# Mutating an antibody Fv against a PilZ domain-containing protein

The target is a PilZ domain-containing protein from Sphingomonadales: MQDHHSLGAARRATRLKLFEPVLLRVQGLPVRAHLLDLSMTGALAHSDSPPQVGDHVVIEASALSVAGRVMWVRAKRFGVHFDLPLPQFTVDRVVRGD

The starting Fv, numbered sequentially along each chain: VH: QVQLQESGPGLVKPSETLSLTCTVSGFSIYDHDIHWVRQAPGKGLEWLGVIAADGLARYNTPFTSRLTISVDTSKNQFSLKLSSVTAADTAVYYCARGKNKTFDHWGQGTLVTVSS VL: EIVLTQSPDFQSVTPKEKVTITCRASQSVGTILHWYQQKPDQSPKLLIKHASILQSGIPSRFSGSGSGTDFTLTINSLEAEDAATYYCQQTYGDPYTFGQGTKLEIK

A model of the two together, with the target as the first chain:
């Protein structure tokens, strides 16, 4: 069974797969990145210039602006835990493109 | 104006590697990911994968062992290599520009025939 | 994998009639479903994005509706140049998938 869920599914920390270009702001400086997974509490991302563990970052896209802390980095991939959970409708909007 | 153009050999022998390029213009490759799609003669469309300008790529699962998509940013050029081809790989191959989860511009397509 | 099933596979239609093509997804894709037109020997052309938004340059006789699993492409007053194969596509889930296509011919 895939991890993809319909709009309006029960509140879950399920990560949804995606391939979404975003800007990552590290101390205000923009870095290009892609989101590879997204949930209400965090994201998996990729960048040619990844941040460091412990960095506070802001992930920006047309339907998203969320602050968080980099929890781990492995090569060019990194995990972000959000300072405040995203509303489910925001997660759905990013995944759906609404 | 946004343009994408596929090129490569029209005939490939079985078991060999199919190799194509997609040259793009009229937009920044850093703002739009490039997708590859194929269409067997008389059949529907099949998504093969996507690549970003930094080389990050993702492949449709059946192709992960045989397919490589790459980019040369100095030439605005994307490449597709499909190894160990069979007659089932005969298709028109397209590259397409991603925008807001749609494919809003497509190349003209190039037919690749796999034949002895 | 999200399977998109179009109906009908084929339809022969008289000019100026209304045409309805459906696309059913095996699981919800929200509104992340798009429609493409492909004329013979041409590449696909984006018609409708995100279920209901008409792509720039596409005639207003084309419209789309639906959300979740059931989607419809409508052509009001079919014209001869609308003879083509129509595909739905979802980009909600990985991998991205297309419906099998619906071929329209003009009587």
């Amino acid at each position: 069974m895939q991890d993809h869920h319909s709009l309006g599914a029960a509140r879950r920390a399920t990560r949804l797969k995606l391939f979404e270009p975003v800007l990552l702001r590290v101390q205000g400086l923009p870095v290009r990145a892609h989101l590879l997974d997204l949930s209400m509490t965090g994201a998996l991302a990729h960048s040619d210039s990844p941040p460091q563990v412990g960095d506070h970052v802001v992930i920006e896209a047309s339907a998203l602006s969320v602050a968080g802390r980099v929890m781990w980095v492995r090569a060019k991939r990194f995990g972000v835990h959000f300072d405040l959970p995203l509303p489910q409708f925001t997660v759905d909007r990013v995944v759906r493109g609404d | 104006q946004v343009q994408l153009q596929e090129s490569g050999p029209g005939l490939v022998k079985p078991s060999e590697t199919l190799s194509l390029t997609c040259t793009v213009s009229g937009f920044s490759i850093y703002d739009h990911d490039i997708h590859w799609v194929r269409q067997a003669p008389g059949k529907g469309l099949e998504w093969l994968g996507v690549i970003a300008a930094d080389g990050l790529a993702r492949y449709n699962t059946p192709f992960t062992s045989r397919l490589t998509i790459s980019v040369d940013t100095s030439k605005n050029q994307f490449s597709l290599k499909l190894s160990s081809v069979t007659a089932a790989d005969t298709a028109v191959y397209y590259c397409a520009r991603g925008k807001n989860k749609t494919f809003d511009h497509w190349g003209q397509g190039t037919l690749v025939t796999v034949s002895s | 994998e999200i399977v998109l099933t179009q109906s009908p596979d084929f339809q022969s239609v008289t000019p100026k009639e209304k045409v309805t093509i459906t696309c059913r997804a095996s699981q919800s894709v929200g509104t992340i479903l798009h429609w493409y037109q492909q004329k013979p020997d041409q590449s696909p052309k984006l018609l409708i994005k995100h279920a209901s938004i008409l792509q720039s340059g596409i005639p207003s006789r084309f419209s789309g509706s639906g959300s979740g699993t059931d989607f419809t492409l409508t052509i009001n007053s079919l014209e001869a140049e609308d003879a083509a194969t129509y595909y739905c596509q979802q980009t909600y889930g990985d991998p991205y998938t297309f419906g099998q296509g619906t071929k329209l011919e003009i009587k």

All structures and binding effects here are computed, not measured.

## The loops beside target R96

Following heavy K101L, the Fv is predicted to bind far more weakly. In the starting sequence, our first working design, this CDR-H3 lysine lies against target V95, R96 and G97. With leucine, the Fv cannot be placed reliably, which suggests that a hydrocarbon side chain is no substitute for lysine's reach and charged tip.

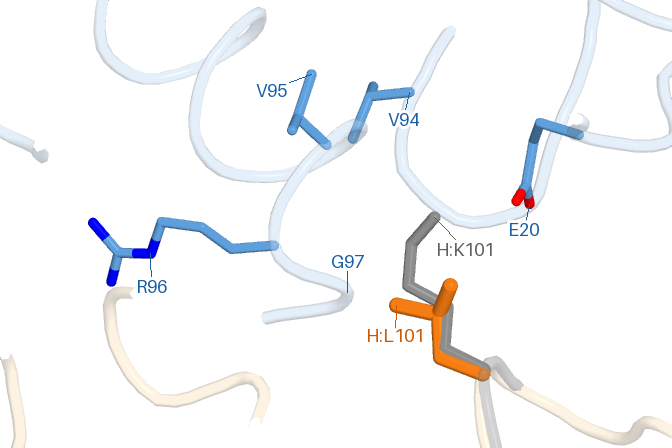
Heavy K101L overlaid on the earlier pose, with the old side chain gray, the new one orange, and target E20 and V94–G97 blue. Dashes in these pictures mark polar contacts in a single prediction; the text counts only contacts that most of the models share.

Relative to the working design, light I32Y is predicted to strongly disfavor complex formation. The isoleucine rests against target R96, whereas the tyrosine variant has no dependable binding geometry. The ring may be too bulky here.

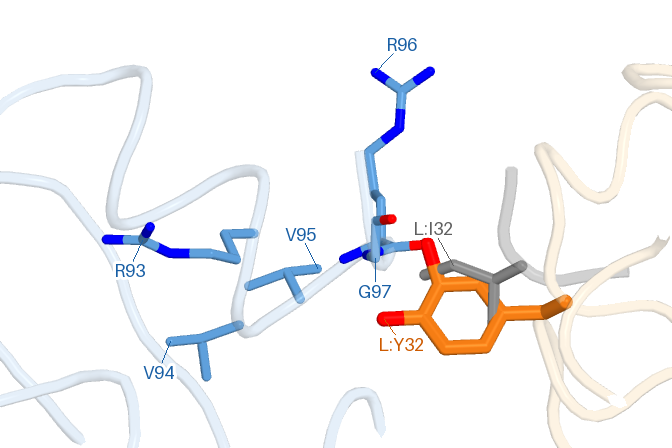
Light I32Y beside target R93–G97.

## Around target F19 and H34

With heavy L56A in place, modelled binding stays about level. Alanine touches target F19, H34 and H46 as leucine does, but the pose shifts. Among other changes, heavy D54 and R58 gain hydrogen bonds, while heavy D31 loses its salt bridge to target R32 and heavy D33 its bond to target H34. These changes may cancel, and leucine stays.

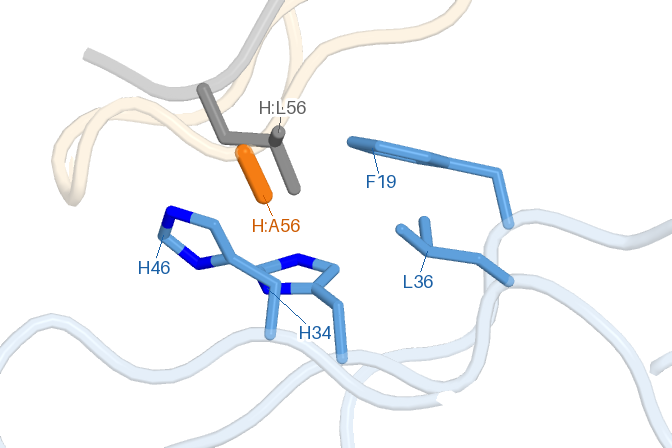
Heavy L56A with target F19, H34 and H46.

Heavy D33N is a large loss for predicted binding. Asparagine keeps aspartate's contact with target F19 and hydrogen bond to target H34, and adds a bond to the F19 backbone. Heavy Y30 loses its backbone bond to target R32, but the contacts hardly explain so steep a drop.

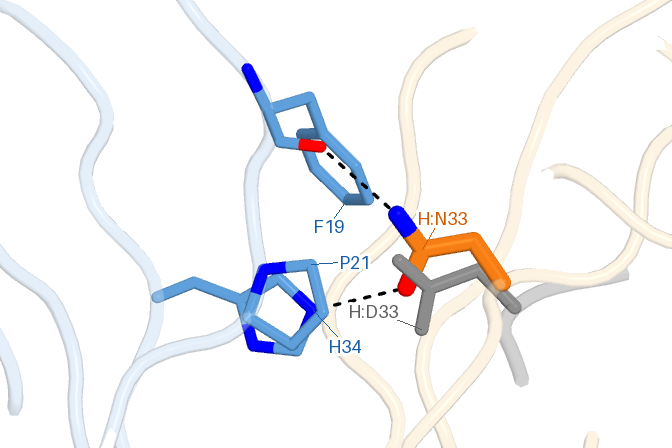
Heavy D33N with target F19, P21 and H34.

When it comes to heavy R58K, computed binding gets worse. Both side chains are positive and lie against target F19, but only arginine hydrogen-bonds to the backbone of target L18. The reach and shape of its guanidinium group therefore seem to matter beyond charge.

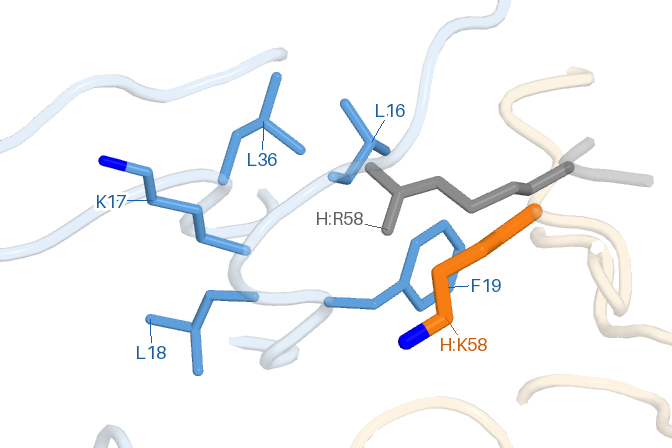
Heavy R58K near target L18 and F19.

If heavy A52N is made, the Fv is expected to bind far worse. Alanine's methyl group sits against target F19, and the asparagine variant yields no trustworthy complex. A larger, polar group probably fits poorly beside that ring.

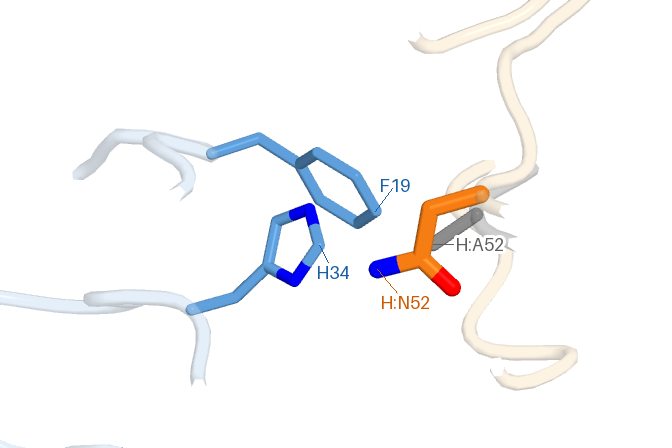
Heavy A52N overlaid on the earlier pose, with target F19 and H34.

Following heavy R58G, predicted binding is much weaker. Glycine removes the side chain that bonds to target L18 and covers target F19, and the Fv's placement becomes uncertain. Lysine's milder penalty may reflect its keeping the F19 contact.

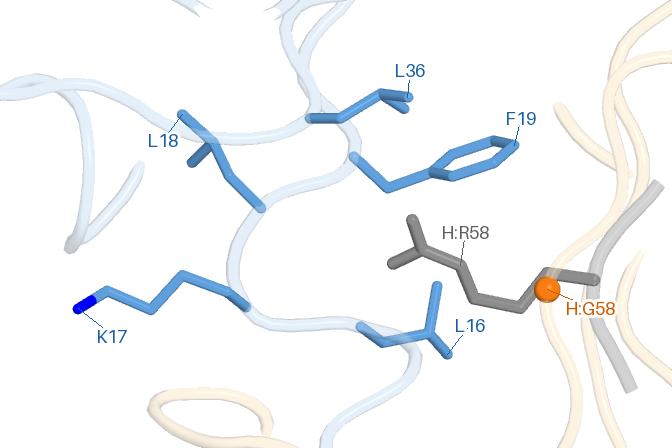
Heavy R58G near target L18 and F19.

## CDR-L1 and CDR-H1

Relative to the working design, light S28R is predicted to leave complex formation about unchanged. Neither serine nor arginine makes lasting contact with the target, so the added charge apparently finds no partner. Serine stays.

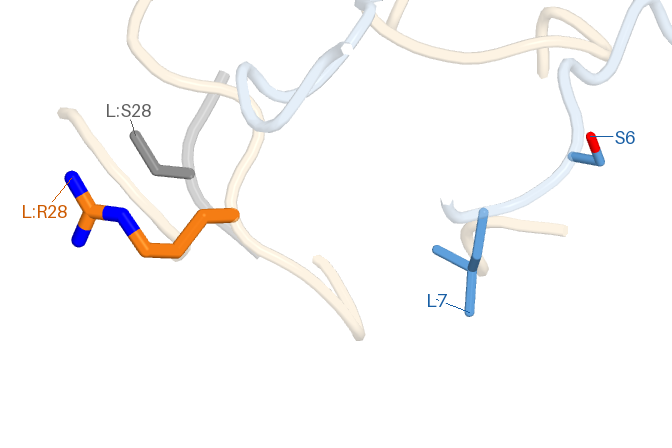
Light S28R with target S6 and L7.

With heavy D33T in place, modelled binding rises, and this variant becomes the working design. Threonine keeps the contact with target F19 but gives up target H34. The pose shifts: heavy A52 meets target H34, and heavy N100 touches target R96 and bonds through its backbone to target E20. Meanwhile, heavy Y30 and D31 lose their polar links to target R32. The benefit may come from this repositioning as much as from placing a compact, partly nonpolar residue beside an aromatic ring. Removing the charge seems insufficient, since asparagine does that too.

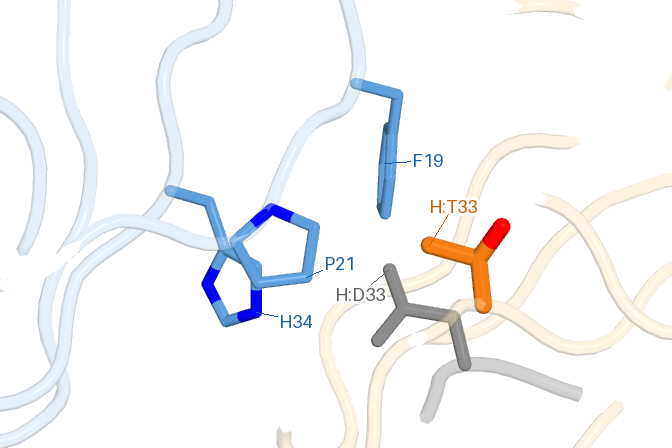
Heavy D33T with target F19, P21 and H34.

Heavy H32Y is roughly neutral for predicted binding and is not kept. Either ring only grazes target P21, and a new contact between heavy T33 and that proline brings no clear benefit.

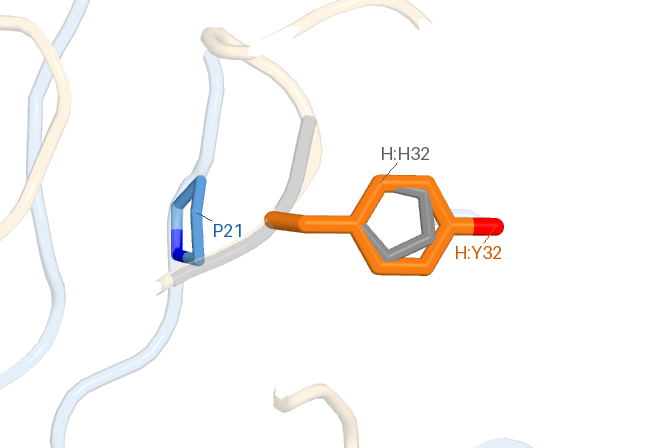
Heavy H32Y beside target P21.

## CDR-H3 and CDR-H2

As for heavy K101L, now made alongside heavy T33, computed binding gets far worse. In the shifted pose, lysine lies against target L18 and V95, hydrogen-bonds to the backbone of target K17, and bonds through its own backbone to target E20. Leucine again gives no reliable complex, so lysine appears important in both poses.

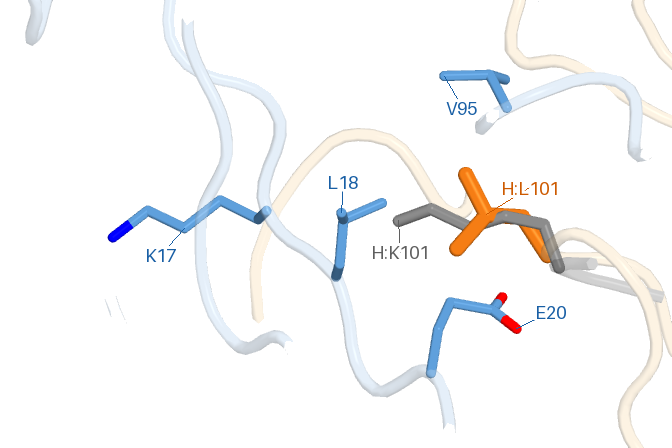
Heavy K101L with target K17, L18, E20 and V95.

If heavy L56D is made, the Fv is expected to bind better, and the mutation is carried forward. Leucine at this stage touches only target F19 and H46. Aspartate keeps both and adds a hydrogen bond to target H34, while heavy T33 reaches target P21. A carboxylate can accept a hydrogen bond from histidine, which leucine cannot, and that plausibly explains the gain.

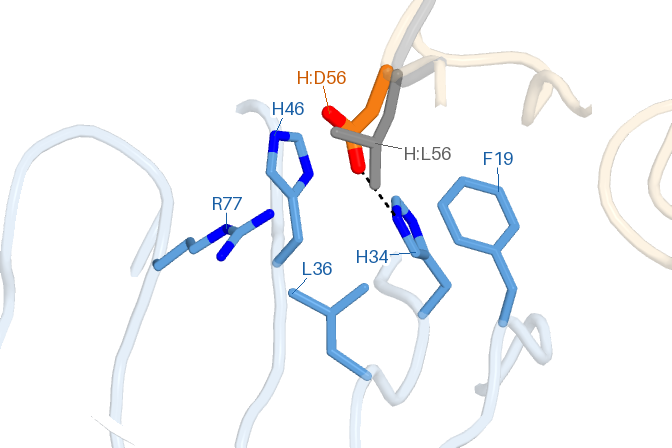
Heavy L56D with target F19, H34 and H46.

## The edge at target L16 and D92

Following light G30R, the Fv is predicted to bind more strongly. Glycine has no persistent contact, whereas arginine lies along target L16 and forms a salt bridge with target D92. Its aliphatic stem and charged tip seem well matched to this mixed surface. The working design now carries heavy D33T, heavy L56D and light G30R.

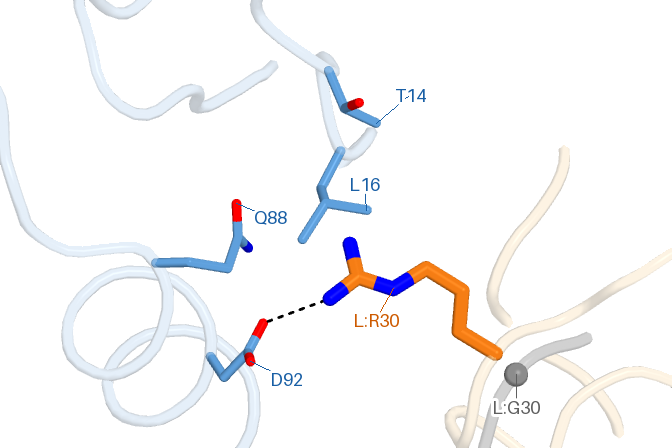
Light G30R with target T14, L16, Q88 and D92.

## CDR-H3 between target E20 and V95

Relative to the working design, heavy K101Y is predicted to strongly disfavor complex formation. Tyrosine preserves lysine's contacts with target K17, L18 and V95, but the pose shifts. Heavy K99 loses its salt bridge to target E20, heavy N100 its bond to target V94, and heavy D54 its contact with target D48. Accommodating the ring seems to cost contacts elsewhere.

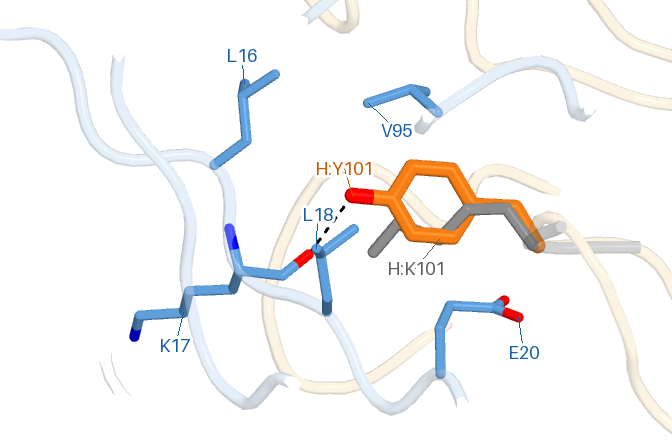
Heavy K101Y with target K17, L18, E20 and V95.

With heavy N100Q in place, modelled binding falls. Glutamine keeps the backbone bond to target E20 and lies along target V95–G97, but lacks asparagine's hydrogen bond to the backbone of target V94. The extra methylene probably carries the amide out of position.

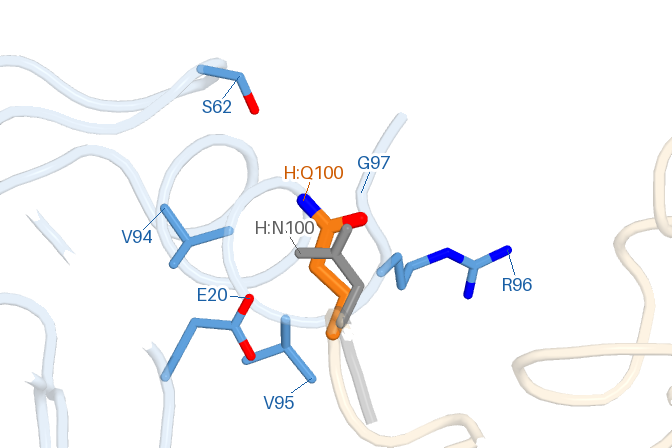
Heavy N100Q with target E20 and V94–G97.

Heavy K99Y is a large loss for predicted binding. Lysine forms a salt bridge with target E20, while tyrosine finds no stable partner. The pose shifts, and heavy N100 also loses its bond to that glutamate. New hydrogen bonds from heavy D54 and K101 apparently cannot compensate.

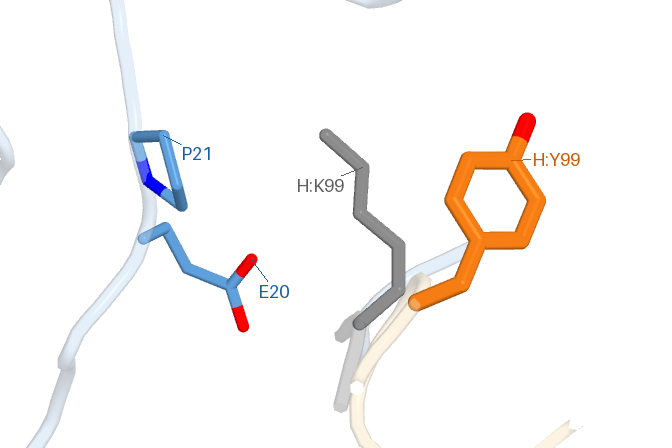
Heavy K99Y beside target E20 and P21.

## CDR-H2 at the target histidines

When it comes to heavy D56I, computed binding gets much worse. Isoleucine still touches target F19 and H46 but loses target H34, hydrogen bond included. Heavy T33 also leaves target P21, and the salt bridge from heavy K99 to target E20 disappears, suggesting that the β-branched side chain unsettles the wider interface.

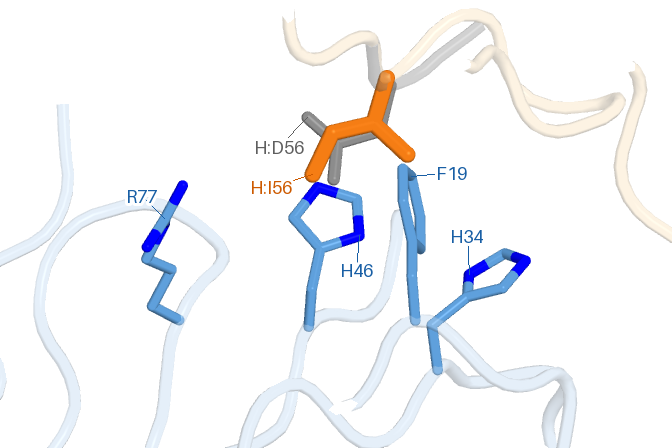
Heavy D56I with target F19, H34 and H46.

If heavy D56L is made, restoring the original residue, the Fv is expected to bind worse. Leucine touches target F19, H34 and H46 as aspartate does, but cannot hydrogen-bond to H34. This supports the inference that the bond underlies aspartate's advantage.

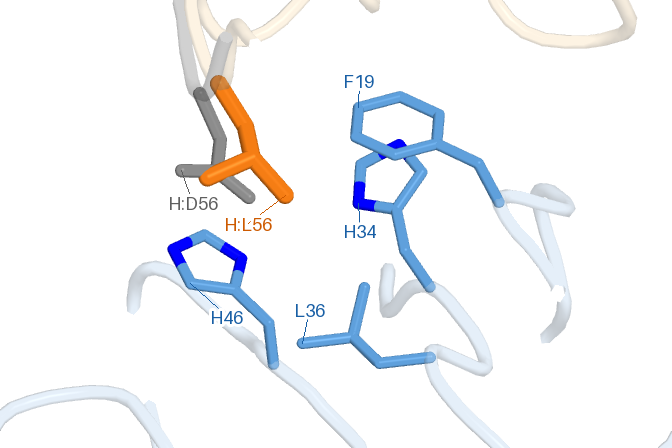
Heavy D56L with target F19, H34 and H46.

## The whole interface

The best design carries heavy D33T, heavy L56D and light G30R. It has a confidently modelled interface and is predicted to bind far better than the starting Fv.

Its sequence is: VH: QVQLQESGPGLVKPSETLSLTCTVSGFSIYDHTIHWVRQAPGKGLEWLGVIAADGDARYNTPFTSRLTISVDTSKNQFSLKLSSVTAADTAVYYCARGKNKTFDHWGQGTLVTVSS VL: EIVLTQSPDFQSVTPKEKVTITCRASQSVRTILHWYQQKPDQSPKLLIKHASILQSGIPSRFSGSGSGTDFTLTINSLEAEDAATYYCQQTYGDPYTFGQGTKLEIK

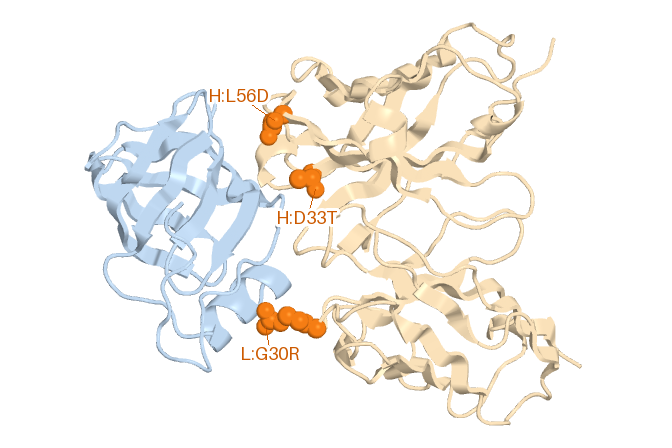
The final complex, with the target pale blue, the Fv pale orange and the mutated side chains as orange spheres.

Around target F19, the predictions favor compact side chains at heavy T33, V50 and A52, together with well-placed polar ones. Heavy D56 hydrogen-bonds to target H34, and heavy R58 to the backbone of target L18.

In CDR-H3, they favor the original residues: heavy K99 for its salt bridge to target E20, the short amide of heavy N100 for the backbone of target V94, and the long, flexible heavy K101 for target K17, L18 and V95. Light I32 supplies an aliphatic contact with target V95, and light R30 extends the interface to target L16 and D92.

The predictions disfavor asparagine at heavy 33 or 52, tyrosine at light 32 or heavy 99, and leucine or tyrosine at heavy 101. They also disfavor trading heavy D56 for leucine or isoleucine, or removing the side chain of heavy R58. Even the conservative heavy R58K and N100Q weaken predicted binding, each giving up a hydrogen bond to the target's backbone.